Q: What surface does this 65-residue minibinder cover on its target, a flavodoxin from a Candidatus Bathyarchaeota archaeon?

Target: MKTLIIYYTRTGNTKFIAESIASELGADTEEVIDLKNRQGRLAFLPAGKDATQGKETEIPQTKRTPTEYDLIIIAQPVWAGSPTPAIRTYLNKTDLSGKKVALFFSDAGLGKAVEKTKALIPNSTFVAELALSAKACKNKEEAQKKLVEWSNTLKTV

Starting binder: LDFLRALMESGLSPEDMRVLYRYAQGGDDSDDDEDFEAFDRILGRMPEETRVRILDAAQEFAKRN

Co-folded model of the target and the binder:
Amino acid sequence: MKTLIIYYTRTGNTKFIAESIASELGADTEEVIDLKNRQGRLAFLPAGKDATQGKETEIPQTKRTPTEYDLIIIAQPVWAGSPTPAIRTYLNKTDLSGKKVALFFSDAGLGKAVEKTKALIPNSTFVAELALSAKACKNKEEAQKKLVEWSNTLKTV
Amino acid sequence: LDFLRALMESGLSPEDMRVLYRYAQGGDDSDDDEDFEAFDRILGRMPEETRVRILDAAQEFAKRN
Repeated sequence: MKTLIIYYTRTGNTKFIAESIASELGADTEEVIDLKNRQGRLAFLPAGKDATQGKETEIPQTKRTPTEYDLIIIAQPVWAGSPTPAIRTYLNKTDLSGKKVALFFSDAGLGKAVEKTKALIPNSTFVAELALSAKACKNKEEAQKKLVEWSNTLKTV
Repeated sequence: LDFLRALMESGLSPEDMRVLYRYAQGGDDSDDDEDFEAFDRILGRMPEETRVRILDAAQEFAKRN
């Protein structure tokens, strides 16, 4: 099973997660970069508003071609109960029809983020989802243990 | 003004209102994903219109303080 991990990270937590899953599965990774500045104190306010309003953002062209893969993993934080603008933009530009899709969230305050992310990926088969709290994502040993377990479940989807 | 009214109309517990209010006051807190998650836990349970109203009011409040 050939696997691609598409991820967005603001502070690097989701990058660590994506790299850990990729090591367990032998998967390729692709980082979706948000060209809008999302760093700094009070960054939640504009970021959460953009995400809530379903706004897109500017992202660079990605290098990996999803058609070459069997399983696609989408990994991102949650902002105000919504998918991030970077991942929304990627999914709106990318056809994942007919693919198996797993969802990872580096934030346990999901709200309706799972449902909203699935709505961005029509005609796919959702095979798994996992959310880890921000604290858990920062605890490397704890996160690694859960990610190995979850990655093993993905080997048989 | 508008921020405090939006918080009071939201149905939030006093503790959750304090978390949001302190964040918007713009202290010297570091940029931390745990702060984002606290807001996601609180705001993610609200209707989207209420969520946007609170975030708008917080932005205006932070600009003035």

A: It covers a helical stretch of the target from R41 to Q53, including hydrophobic L42, F44 and L45, and loops around R10 and A80. Basic target residues such as K49, K116 and K138 lie nearby. All structures and binding changes here are computed predictions, not observations.

Q: Binder D33, in helix 3, forms a salt bridge with target R10 and hydrogen bonds to T11 and N13. What does D33P do?

A: The mutant is a poorer predicted binder than the start. Proline only grazes target N13 and A134. It can replace neither the charge pairing nor the side-chain hydrogen bonds, which probably explains the decline.

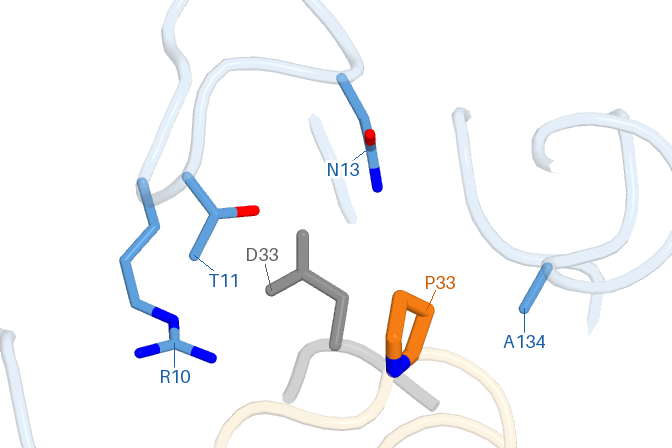
D33P near target R10, T11, N13 and A134, with the old side chain gray, the new one orange and target residues blue. Throughout, dashed lines are the polar contacts of just the one model drawn; the text goes by what most predictions agree on, which may be fewer bonds.

Q: What about Y23H, D28A and R51E together? Y23, in helix 2, packs against target L42, F44 and L45, loop residue D28 grazes R41, and R51, in helix 4, contacts T52 and hydrogen-bonds to the A80 backbone.

A: This is a far poorer predicted binder, with no reliable placement on the target. Losing the tyrosine's packing or the arginine's hydrogen bond could matter, but the edits cannot be separated.

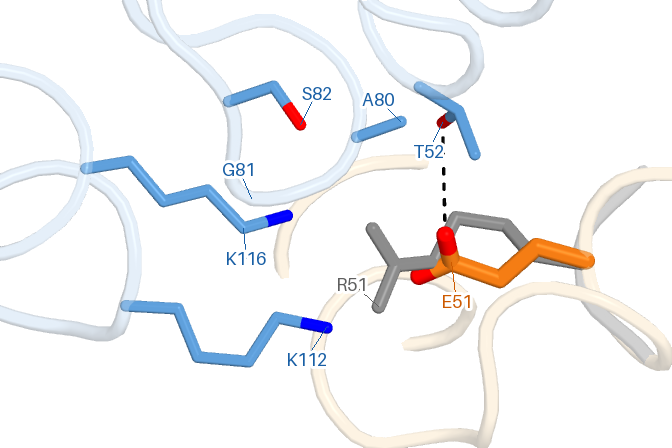
R51E with target T52, A80 and K116.

Q: D56, in helix 4, forms a salt bridge with target K49. How does D56Y fare?

A: It makes a much poorer predicted binder, and no trustworthy pose emerges. A bulky, neutral ring presumably cannot stand in for the acid beside that lysine.

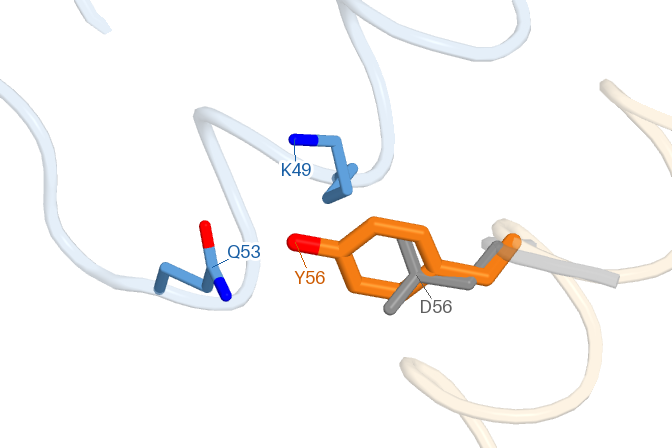
D56Y beside target K49 and Q53.

Q: Its neighbor L55 sits against target F44, L45, G48 and K49. What happens with L55V?

A: Again the mutant is a far poorer predicted binder, its position uncertain. Valine is hydrophobic but shorter, and less suited to a helix, so this spot seems to need leucine's reach and shape.

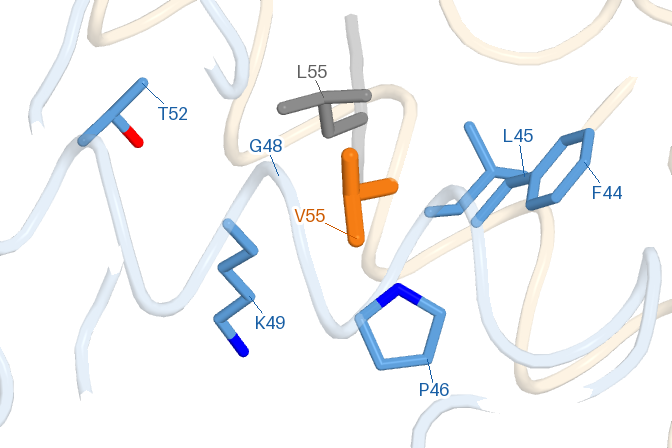
L55V among target F44, L45, G48 and K49.

Q: And L43R, L55E and A62L? L43, in helix 3, rests on target F44, L55 fills the spot just described, and A62, in helix 4, brushes L42.

A: The combination is a much poorer predicted binder, without a dependable pose. Charges replacing two leucines probably suit this hydrophobic surface badly, though no single edit can be blamed.

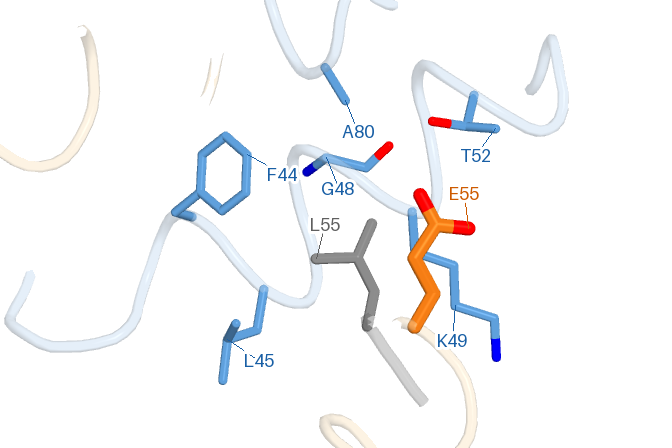
L55E laid onto the earlier design's pose, near target F44, L45, G48 and K49.

Q: What of G44A, R53E and Q59I? G44, in helix 3, skims target G81 and G111. In helix 4, R53 has no lasting contact and Q59 packs against L45 and P46.

A: The mutant is a comparable predicted binder, so the start stays the best design so far. A44 lightly meets target A80 and G109 as well, E53 stays clear, and I59 keeps L45 but loses P46. The changes may be minor or may cancel.

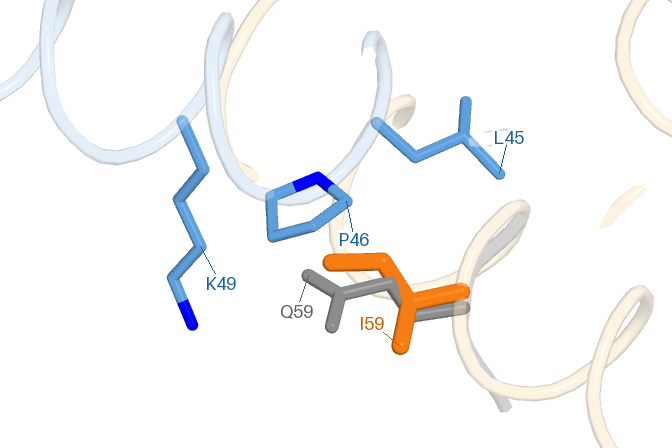
Q59I near target L45, P46 and K49.

Q: How about L43F, E48K and A58E? L43 touches target F44, while in helix 4 E48 pairs with K116 and A58 lies against L45.

A: Together they give a far poorer predicted binder that finds no convincing pose. Lysine facing lysine, an acid against leucine and crowding by the new ring are all possible causes.

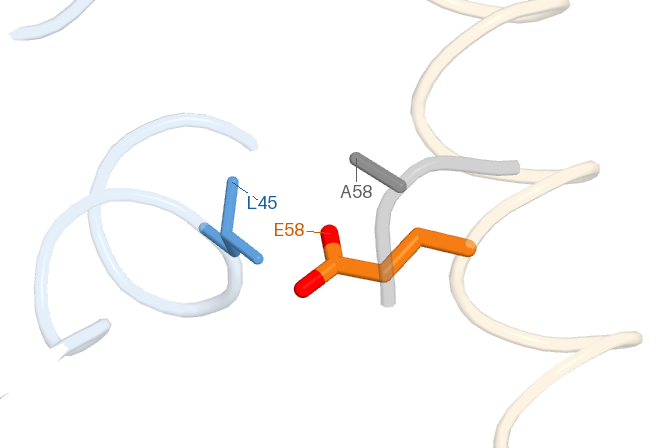
A58E laid onto the earlier design's pose, beside target L45.

Q: D35, in helix 3, has no steady contact with the target. What does D35E do?

A: It yields a better predicted binder and is carried forward. E35 forms a salt bridge with target R41, likely because the extra methylene brings the same charge within reach.

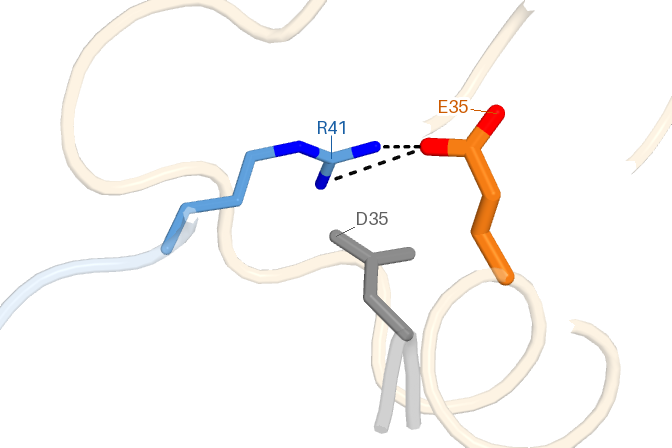
D35E with target R41.

Q: Next door, E34 only brushes target K135. What about E34D?

A: The mutant is an equally good predicted binder, and the edit is not kept. D34 brushes K135 too, so length seems to matter little here. Binder G27 and D28 gain hydrogen bonds to target R41 and L42, without evident benefit.

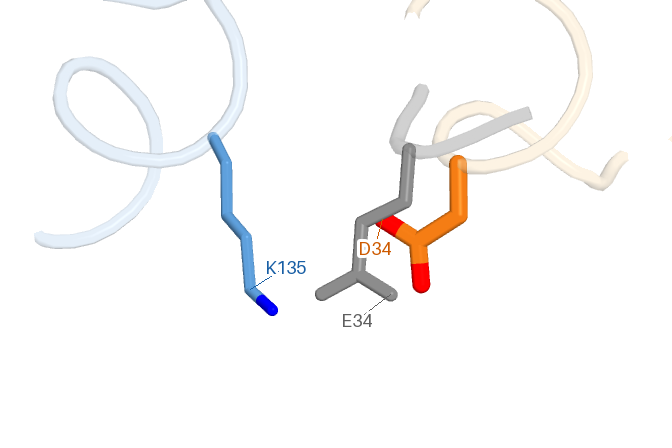
E34D beside target K135.

Q: And G44A alone, where the glycine skims target A80, G81 and G111?

A: It is neither a better nor a poorer predicted binder, so glycine stays. Alanine adds a faint touch on target G109, and binder L43 packs against F44. The methyl appears to fit without contributing much.

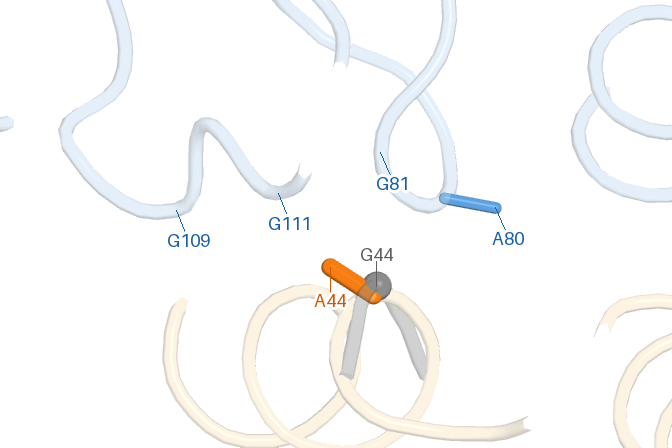
G44A near target A80, G81, G109 and G111.

Q: A24, in helix 2, lightly touches target L42. How does A24V fare?

A: This is a better predicted binder, and V24 joins E35 in the best design so far. Valine grazes target L42 and L45, while binder G27 hydrogen-bonds to R41 and D28 to the backbone of R41 and L42. The larger side chain may help seat that loop, though its own contacts explain little.

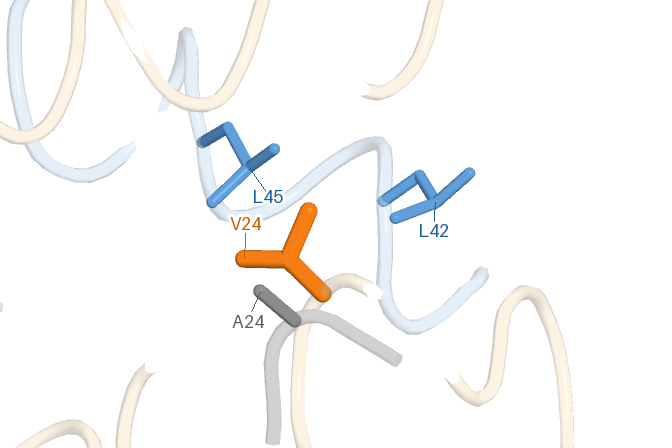
A24V beside target L42 and L45.

Q: What about Y23N, D29R and R51K? Y23 now packs and hydrogen-bonds with target R41, loop residue D29 has no stable contact, and R51 hydrogen-bonds to T52 and the A80 backbone.

A: The result is a poorer predicted binder. N23 merely grazes target L42, R29 stays clear, and K51 keeps the A80 bond but loses the one to T52. Binder D28 also loses its bonds to the target backbone. The missing tyrosine is a plausible cause, but is not isolated here.

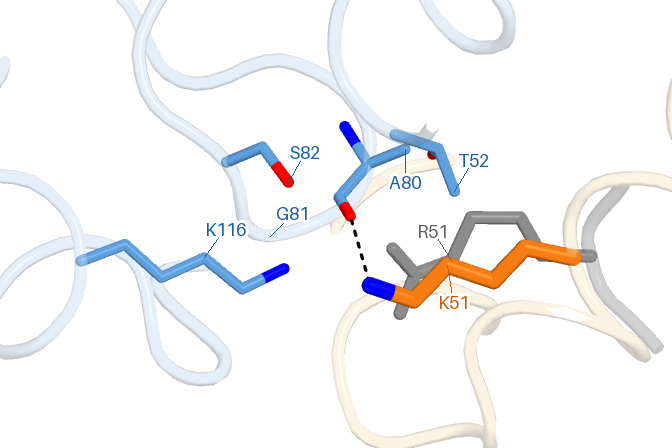
R51K with target T52, A80 and K116.

Q: What does Y23D do alone, replacing that tyrosine against target R41?

A: The mutant is a far poorer predicted binder. D23 hardly reaches target R41 or L42, and D28 again loses its hydrogen bonds, although binder D31 and D33 gain salt bridges with R10. Since histidine and asparagine also appear in poorer mutants, tyrosine's large ring probably matters.

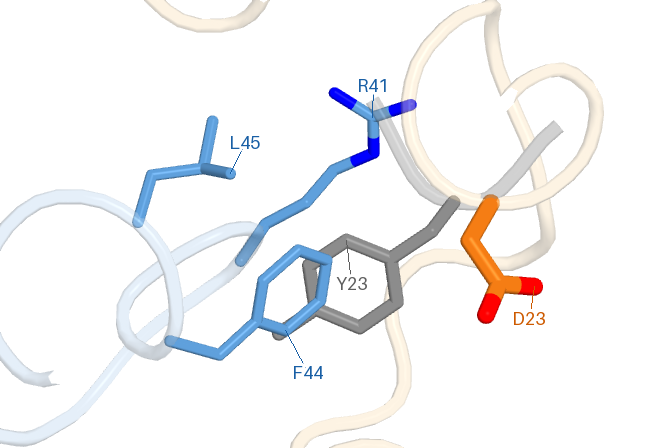
Y23D near target R41, F44 and L45.

Q: And G26A, D29K and Q59M? G26, in helix 2, grazes target R41, D29 makes no lasting contact, and Q59 lies against L45 and P46.

A: They make a better predicted binder, and all three are kept. A26 still grazes target R41, K29 stays clear, and M59 retains both partners. Methionine may suit that nonpolar patch, and alanine may steady the helix, but the contacts do not show which edit helps.

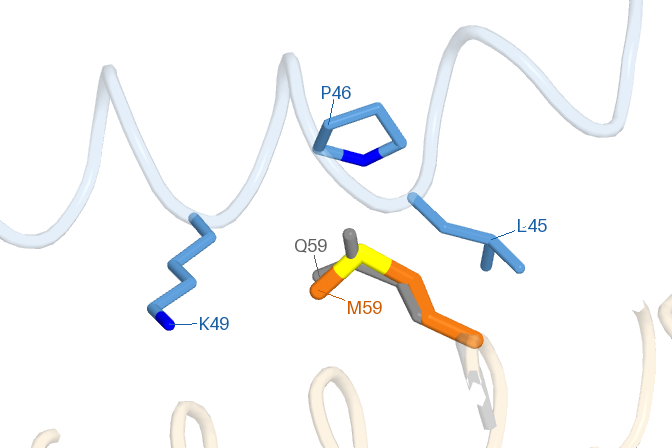
Q59M near target L45, P46 and K49.

Q: F36, in helix 3, packs against target R10 and F44. What happens with F36V?

A: A poorer predicted binder results. Valine keeps target F44 but loses R10, and binder D28 loses its hold on R41 and L42 as other contacts shift. The aromatic ring probably spans a gap that valine cannot.

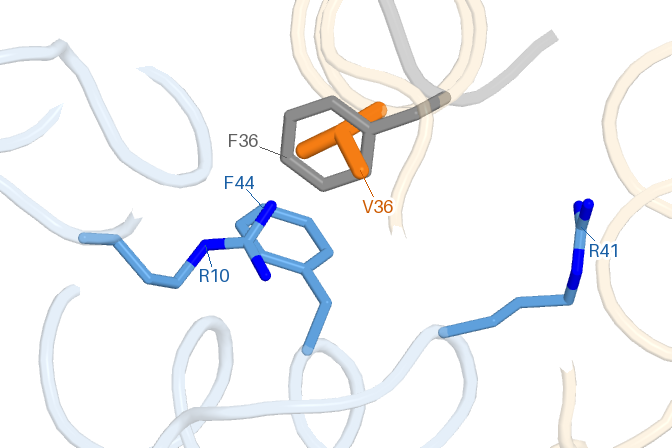
F36V with target R10, R41 and F44.

Q: What of S30V, E34K and E37K? Loop residue S30 packs against target R41, while in helix 3 E34 brushes K135 and E37 rests on A134.

A: This mutant is a much poorer predicted binder. K37 gains a salt bridge with target D107, but V30 only grazes R41, K34 loses contact and D28's hydrogen bonds disappear. Turning two acids into lysines near target K135 and K138 may be unfavorable, though the valine could contribute.

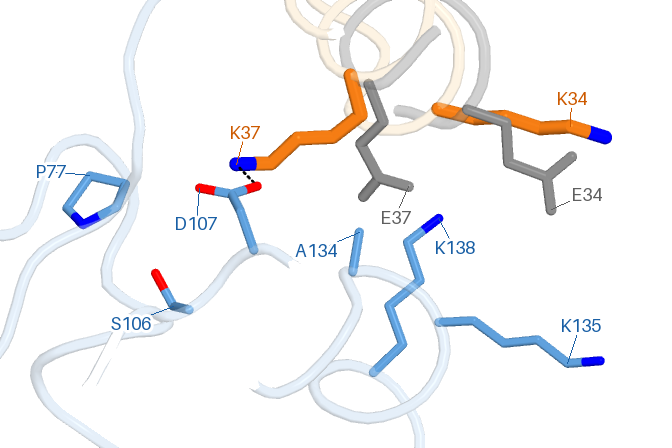
E37K and E34K near target D107, A134, K135 and K138.

Q: Which design is best overall?

A: The one carrying A24V, G26A, D29K, D35E and Q59M. It is a far better predicted binder than the start, with a confidently modelled interface.

Final binder: LDFLRALMESGLSPEDMRVLYRYVQAGDKSDDDEEFEAFDRILGRMPEETRVRILDAAMEFAKRN

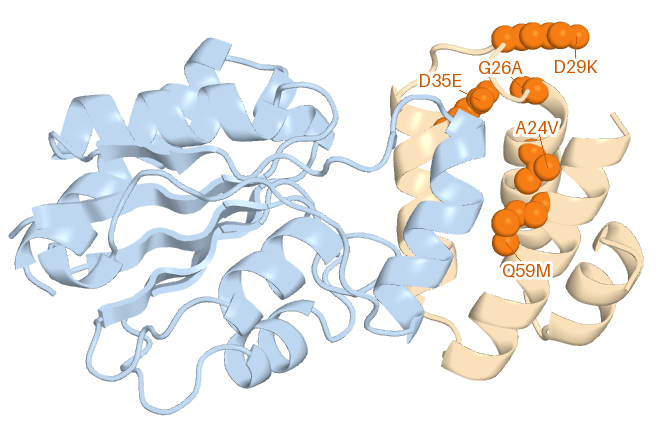
The final complex, with the target pale blue, the binder pale orange and side chains that differ from the start as orange spheres.

Q: What does this target want from a binder?

A: The predictions favor well-fitted nonpolar side chains along the target's helix: leucine at binder position 55 against L45 and G48, phenylalanine at 36 between R10 and F44, and valine at 24 near L42. Tyrosine at 23 is favored against R41. Methionine at 59 also fits, though its benefit is not isolated.

Around these, they favor acids that reach the target's basic residues: binder E35 for R41, D56 for K49, D33 for K138 and, less certainly, E48 for K116. Position 34 tolerates a shorter acid, and 44 an alanine. The predictions argue against shrinking Y23, F36 or L55 and against giving up the acid at 33 or 56. On the evidence of combined edits only, they also discourage charges on the hydrophobic patch and lysines facing the target's own.